Biochemist: What is the starting design, and how does it sit?

Structural biologist: It is a nanobody against an Hpt domain-containing protein from a Gemmatimonadota bacterium. All the structures and binding outcomes here come from computation, not measurement.

Biochemist: The target sequence is: MTAAFIPSGQPEPEFMARIREMFVEGLPDRLARMRRGLERVEADLREGRPPAAHGVEDLFLAAHSLKGTAPSVGAVDVGWESGRLSETAEDWSPENPPDPDQLTRARSALSRVEQACEAYRSQWAAAQGPPSDSGTDTRSG

The starting nanobody, numbered sequentially along its chain, is: QVQLQESGGGLVQAGGSLRLSCAVSGITMGGLLMYWYRQAPGKQRELVAIILDDGKSDYADSAKGRFTISRDNTKNTVYLQMDNLKPEDTAVYYCNARLYNRKYWGQGTQVTVSS

Co-folded model of the target and the binder:
């Protein structure tokens, strides 16, 4: 299906497919890290404690990483929503905890990251269909 | 601001090994896709290996089984271990980083494999 001719100077389609596959395989772990981070921050604040640094770190670093990586594999919406989450949590710390509105925005942003990841995963799965493999462009590397 | 500096190139006999390093400064490596490219005289630049920020990696067919890409986020450095080198591996090797639409290139390091 996608045996399209690849312009000179770009990675071959087969190599790009492998990069996307690696990205998709890593999404569950990335999402789990963001969930754990946010859950920990929410729990600490409910109990009247400052958020643990590692909870904030898990959330922010995973979101920031996904913001950077996702657009490179064509997961533009994943990158955008992860960026929103990263921006929301950027200044959070034990000394600068989020307020309730920030927590609500972060929870909503995480839900949108999850939805974007599922959409990308579904789009990727459909593109992989029966491998017509049309000529993956990485054959003669 | 952001700089990539390769090192570790040189002259080596066929069958030998080299380890290339790419030191990244001005930015932390979390979120960066890191690549090694190479360009032999008279040929187009080609991708050799990629490593994602979570450590997953892959290789061009010509490098599989002989080259290993790795990253050490505490040293902000990416490596390319090259074993069983062949004269065909002779090229300038470039480190490349991508953060969204931004691309950063190193200056290149020469690898020469003699027969």
């Amino acid at each position: 299906m996608t045996a399209a001719f690849i312009p000179s100077g770009q990675p071959e389609p087969e190599f790009m497919a492998r990069i996307r596959e690696m990205f998709v395989e890593g999404l569950p772990d990335r999402l789990a890290r963001m969930r754990r981070g946010l859950e920990r921050v929410e729990a600490d604040l409910r109990e009247g404690r400052p958020p643990a640094a590692h909870g904030v770190e898990d959330l922010f670093l995973a979101a920031h990483s996904l913001k950077g990586t996702a657009p490179s594999v064509g997961a533009v919406d994943v990158g955008w929503e992860s960026g929103r989450l990263s921006e929301t949590a950027e200044d959070w710390s034990p000394e600068n905890p989020p307020d309730p509105d920030q927590l609500t925005r972060a929870r909503s942003a995480l839900s949108r990251v999850e939805q974007a990841c599922e959409a990308y995963r579904s789009q990727w799965a459909a593109a992989q269909g029966p491998p017509s493999d049309s000529g993956t462009d990485t054959r003669s590397g | 601001q952001v700089q990539l500096q390769e090192s570790g190139g040189g002259l080596v006999q066929a069958g030998g090994s080299l380890r290339l390093s790419c030191a990244v400064s001005g930015i932390t490596m979390g979120g960066l896709l890191m690549y090694w490219y190479r360009q032999a005289p008279g040929k187009q630049r080609e991708l050799v290996a990629i490593i994602l920020d979570d450590g997953k990696s892959d290789y061009a067919d010509s490098a599989k089984g002989r080259f290993t890409i790795s990253r050490d986020n505490t040293k902000n450095t990416v490596y390319l271990q090259m074993d069983n080198l062949k004269p065909e591996d002779t090229a300038v090797y470039y480190c490349n980083a991508r953060l969204y639409n931004r691309k950063y290139w190193g200056q290149g390091t020469q690898v020469t494999v003699s027969s």

Structural biologist: It lies across the target's helices. Nanobody L47, I50 and L52 cover the target's hydrophobic F15, I19, M22 and F23. In CDR2, D53 and D54 form salt bridges with target R30, and D58 with target R18. L33 in CDR1 meets target T69, while L99 and Y100 in CDR3 rest against target G68 and P71.

Biochemist: What does D58N do in CDR2?

Structural biologist: Predicted binding is about the same, so the starting design remains the template, the best design so far. Asparagine keeps the contact with target M22 but loses the salt bridge to R18, and the pose shifts. That charge pair appears dispensable.

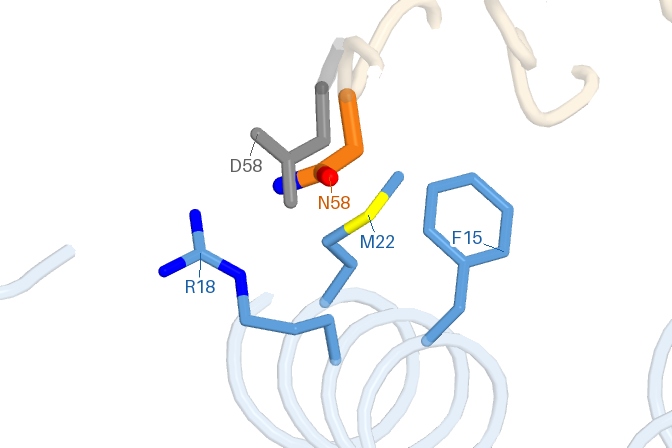
D58N near target F15, R18 and M22, with the old side chain gray, the new one orange and target residues blue. The close-ups each come from a single predicted structure, whose polar contacts are dashed; the text follows the consensus of the predictions, so the two can differ.

Biochemist: And L52W+D53F, in the same loop?

Structural biologist: The pair is expected to reduce affinity and is dropped. In the template, L52 nestles against target M22 and F23, while D53 binds R30 and S65. The variant has no reliable placement. Crowding or lost polar bonds could be responsible.

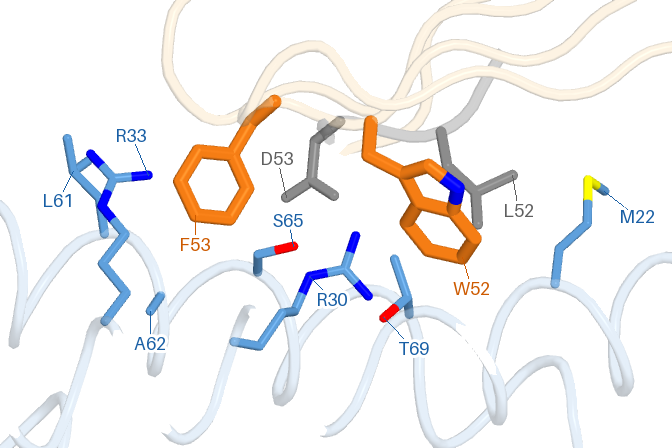
L52W+D53F with target M22, R30, S65 and T69.

Biochemist: What about reversing a CDR3 charge with K103E?

Structural biologist: It outperforms in silico and becomes the template. The lysine had no consistent target contact, and the glutamate only grazes G9 in a target loop. So slight a contact does little to explain the gain.

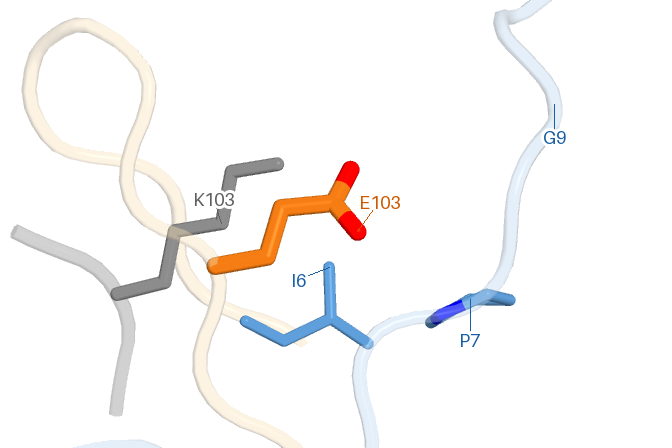
K103E beside target I6, P7 and G9.

Biochemist: How does L33Y+D54H+E103L fare?

Structural biologist: Predicted binding is much weaker, so the template stands. The variant replaces a leucine now lying against target S72, an aspartate paired with R30, and the new glutamate near G9. Its position on the target is uncertain, and no single substitution can be blamed.

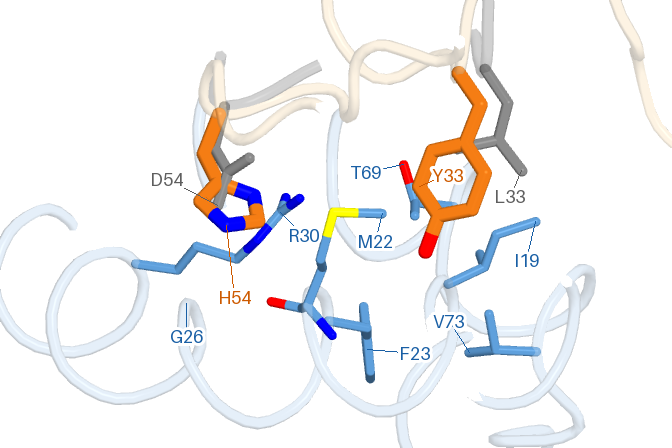
L33Y and D54H laid onto the earlier pose, near target F23, R30 and T69.

Biochemist: What happens with D53E+K56I+S57W?

Structural biologist: The modelled interaction is about as strong, and the template is kept. E53 preserves the salt bridge to target R30 but loses the aspartate's hydrogen bonds to S65 and T69. I56 contacts target I19 and M22, where lysine reached M22, E25 and G26, and W57 only brushes the surface. The pose shifts, so gains and losses may cancel.

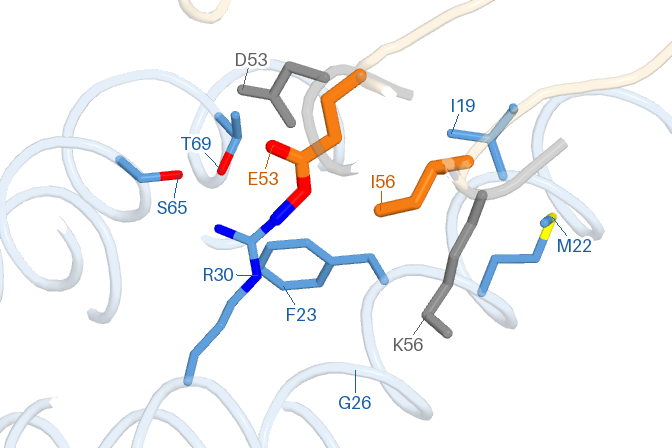
K56I and D53E among target I19, M22, R30 and S65.

Biochemist: And G31N in CDR1?

Structural biologist: It underperforms in silico and is set aside. The glycine's backbone hydrogen-bonds to target T69, whereas the variant cannot be placed with confidence. A side chain may be awkward so close to the helix.

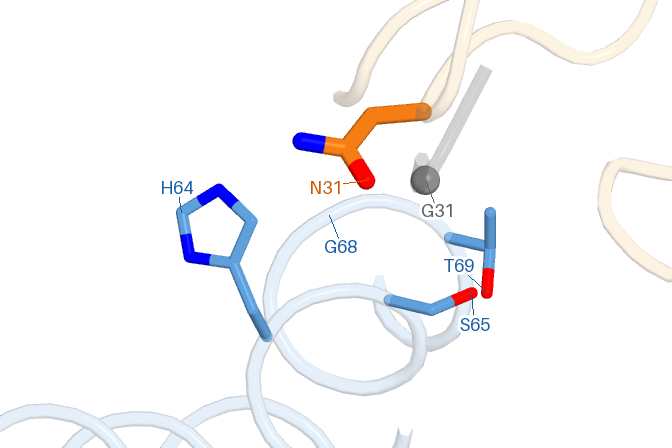
G31N near target H64, S65, G68 and T69.

Biochemist: What about D53S+Y100R?

Structural biologist: This is expected to reduce affinity sharply, and neither substitution is kept. It removes both the charge facing target R30 and the aromatic ring against P71. No dependable pose emerges, and either loss could matter.

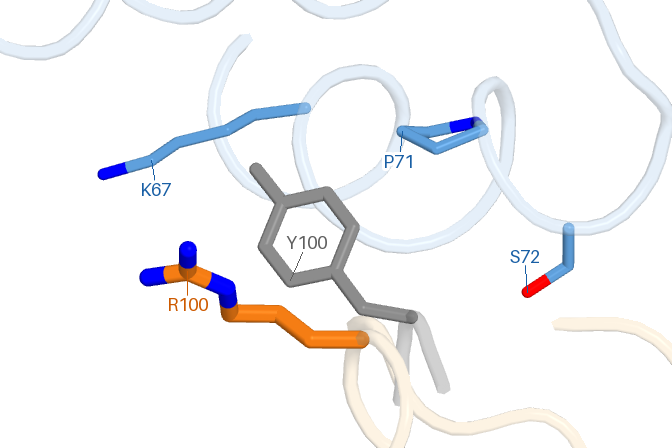
Y100R laid onto the earlier pose, beside target K67, P71 and S72.

Biochemist: What does D53N do by itself?

Structural biologist: The modelled interaction gets much weaker, leaving the template in place. Aspartate pairs with target R30 and hydrogen-bonds to S65 and T69. Asparagine is nearly the same size but neutral, and the pose becomes uncertain. Since the variant with glutamate here held level, the negative charge seems to be what counts.

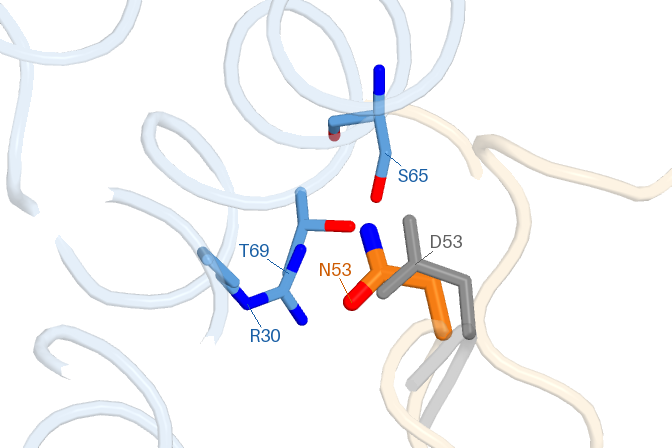
D53N laid onto the earlier pose, with target R30, S65 and T69.

Biochemist: And L52F+D53L?

Structural biologist: It underperforms badly in silico and is discarded. Phenylalanine adds bulk where leucine met target M22 and F23, and L53 cannot pair with R30. The pose is again unresolved. The lost charge could suffice, so this says little about F52.

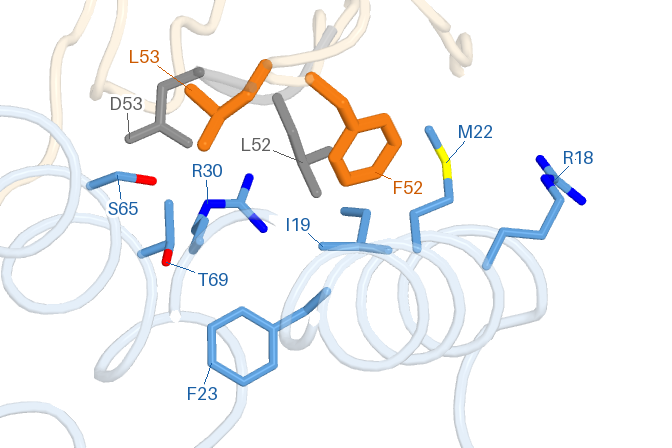
L52F+D53L with target M22, F23, R30 and S65.

Biochemist: How does G30Y in CDR1 compare?

Structural biologist: Predicted binding is much stronger, and this variant is the new template. Glycine only skimmed target H64 and S65, while tyrosine reaches L61. Its ring plausibly covers hydrophobic surface that glycine left bare.

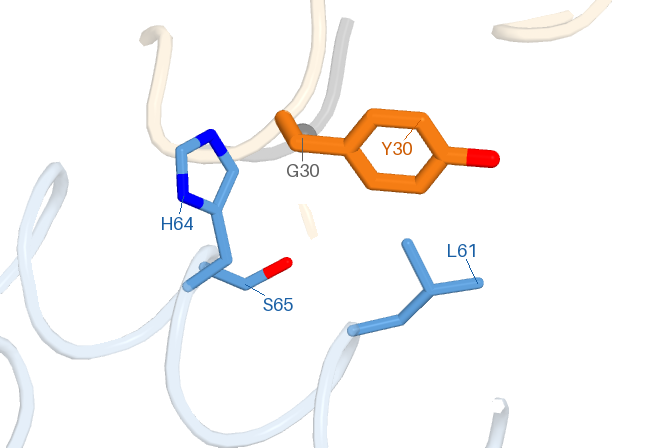
G30Y with target L61, H64 and S65.

Biochemist: And G31A, next door?

Structural biologist: It is expected to reduce affinity, so glycine stays. Alanine retains the backbone hydrogen bond to target T69 and adds contact with G68, and nanobody D53 settles against T69. Those contacts don't explain the decline. The loop may need a backbone shape that glycine adopts more easily.

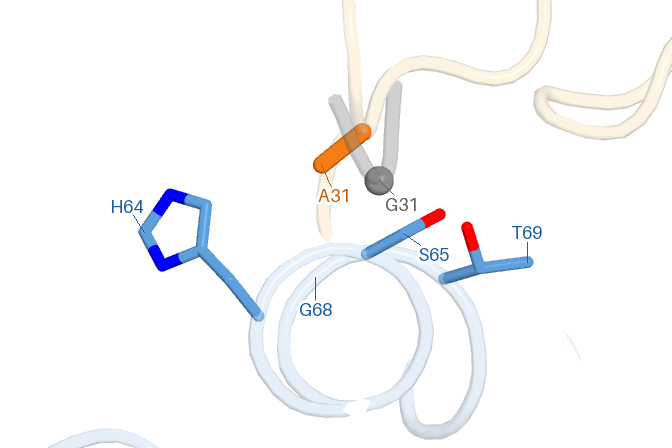
G31A with target H64, G68 and T69.

Biochemist: What about G31A+D58I+N101G?

Structural biologist: The modelled interaction gets far weaker, and the template is unchanged. A31 now leans on target H64 instead of bonding to T69, and nanobody D53 also loses its hydrogen bond to T69. I58 trades the R18 salt bridge for packing against target F15, R18, I19 and M22. Position 101 has no consistent contact either way. G31A probably contributes, but the other two cannot be judged separately.

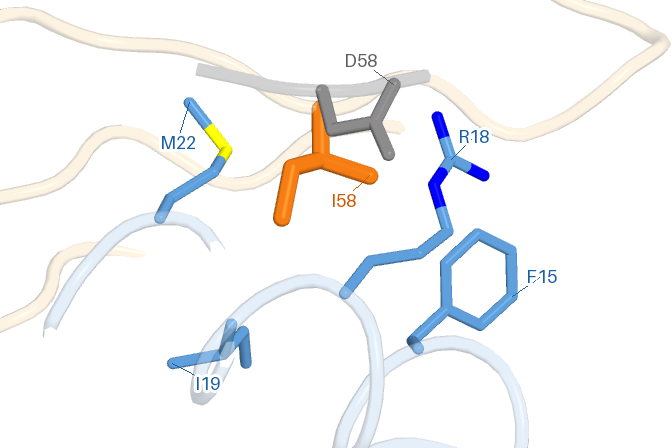
D58I among target F15, R18, I19 and M22.

Biochemist: How does L99A+Y100F+N101G do in CDR3?

Structural biologist: It outperforms in silico, and all three substitutions enter the template. L99 used to cover target G68, which A99 only brushes. Y100 lay against target P71, whereas F100 lies along H64, K67 and G68 and forms a hydrogen bond with G68, backbone to backbone. G101 lightly touches P71. Smaller neighbours may let the ring settle against the helix, though the credit belongs to the set.

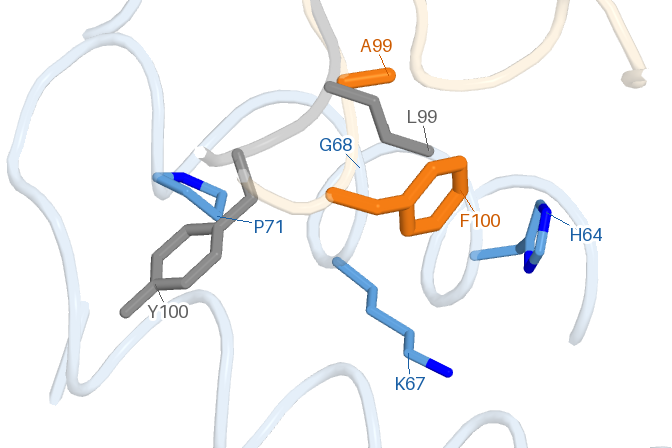
Y100F and L99A with target H64, K67, G68 and P71, the old binder laid onto the new pose.

Biochemist: And L32A+R98Q, spanning CDR1 and CDR3?

Structural biologist: The pair is expected to enhance affinity and is carried forward. L32 had no consistent contact, and A32 just reaches target T69. R98 bonded to the backbone of target G9 and touched P11, while Q98 hydrogen-bonds to S72. Framework residues take over the target loop, with Y37 bonding to G9 and L47 meeting P11. Removing the long arginine may make room for them, but neither substitution is seen alone.

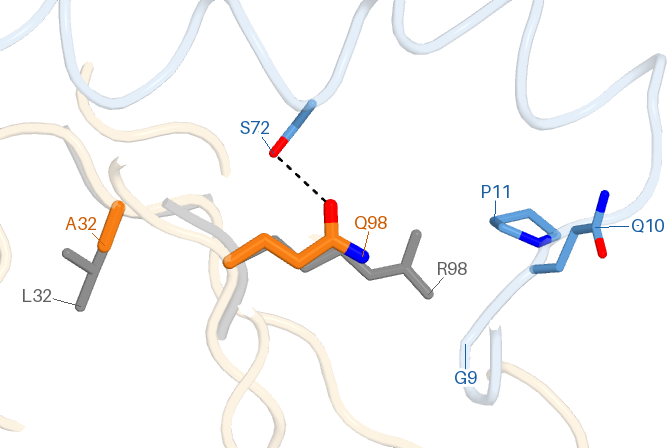
R98Q and L32A with target G9, P11 and S72.

Biochemist: What does S57A do in CDR2?

Structural biologist: Predicted binding is essentially unchanged, so serine stays. Both residues only graze target M22, which suggests the hydroxyl contributes little.

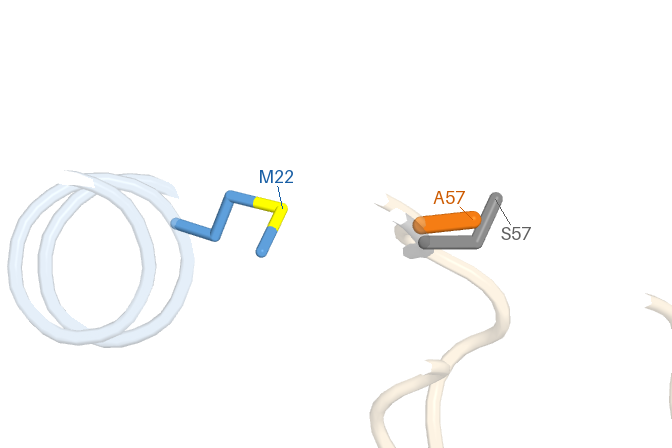
S57A beside target M22.

Biochemist: And L52N+D53G?

Structural biologist: It underperforms by a wide margin in silico and is not kept. N52 retains only a faint touch of target M22, where leucine fitted against M22 and F23. G53 gives up the R30 salt bridge and S65 hydrogen bond, and nanobody G31 loses its bond to T69. Nanobody D54 pairs with R30, but that apparently cannot compensate.

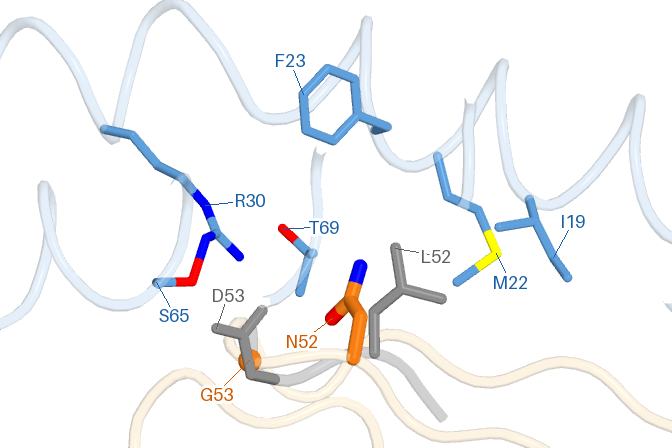
L52N+D53G with target M22, F23, R30 and S65.

Biochemist: What about G31R?

Structural biologist: The modelled interaction gets much weaker, and glycine is retained. Arginine lies against target H64 and hydrogen-bonds to it, but the backbone bond to T69 disappears. Alanine, asparagine and arginine all fall short here, suggesting that this position suits having no side chain.

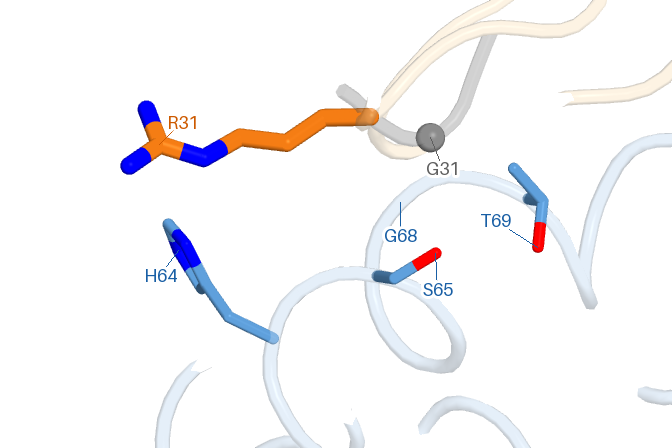
G31R near target H64, S65 and T69.

Biochemist: And Y59L in CDR2?

Structural biologist: It performs about equally in silico, so the template stands. Tyrosine skims target F15 and R18, and leucine skims only F15. The position seems peripheral.

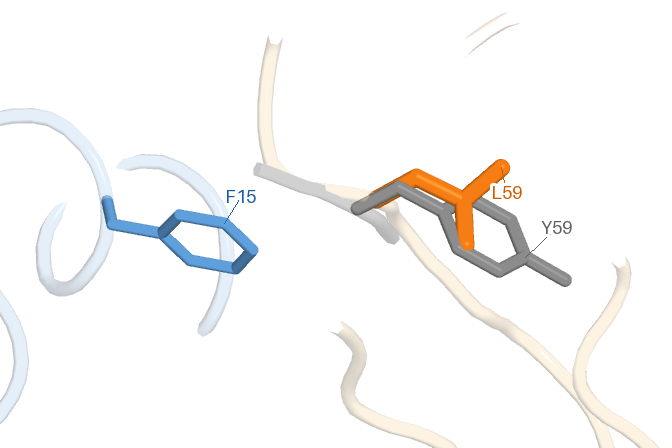
Y59L beside target F15.

Biochemist: Which design is best overall?

Structural biologist: The template carrying G30Y+L32A+R98Q+L99A+Y100F+N101G+K103E. Its predicted binding is far stronger than the starting design's, and its interface is modelled with confidence.

Its sequence is: QVQLQESGGGLVQAGGSLRLSCAVSGITMYGALMYWYRQAPGKQRELVAIILDDGKSDYADSAKGRFTISRDNTKNTVYLQMDNLKPEDTAVYYCNAQAFGREYWGQGTQVTVSS

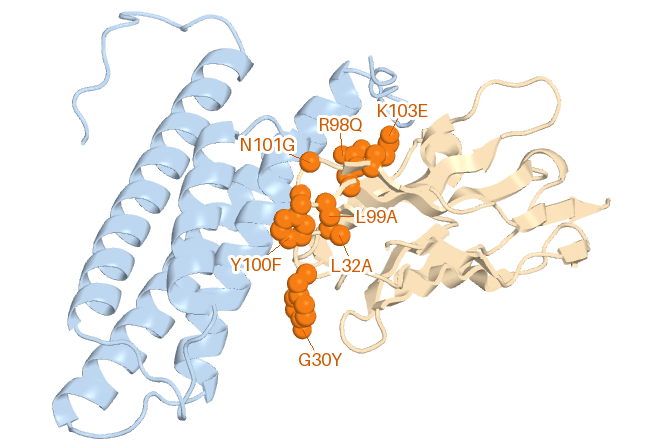
The whole final complex, with the target pale blue, the binder pale orange and side chains that differ from the start as orange spheres.

Biochemist: So what does this target want from a binder?

Structural biologist: The predictions favor a negative charge at nanobody position 53, facing target R30, and glycine at 31, its backbone bonded to T69. Nanobody L47, I50 and L52 supply aliphatic cover for target F15, I19, M22 and F23, although none is varied alone. Tyrosine is favored at 30, even though its contact with target L61 is not a clear feature of the final model.

In CDR3, they favor F100 between small residues, lying along target H64, K67 and G68, and Q98, introduced with A32, bonding to S72. Glutamate is favored over lysine at 103. In the final model it hydrogen-bonds to target S8 and G9, holding that loop together with framework Y37 and W105.

Modest changes at nanobody positions 57 to 59 appear tolerated. The predictions argue against neutralizing position 53, adding a side chain at 31, or assuming that more contacts mean a better design.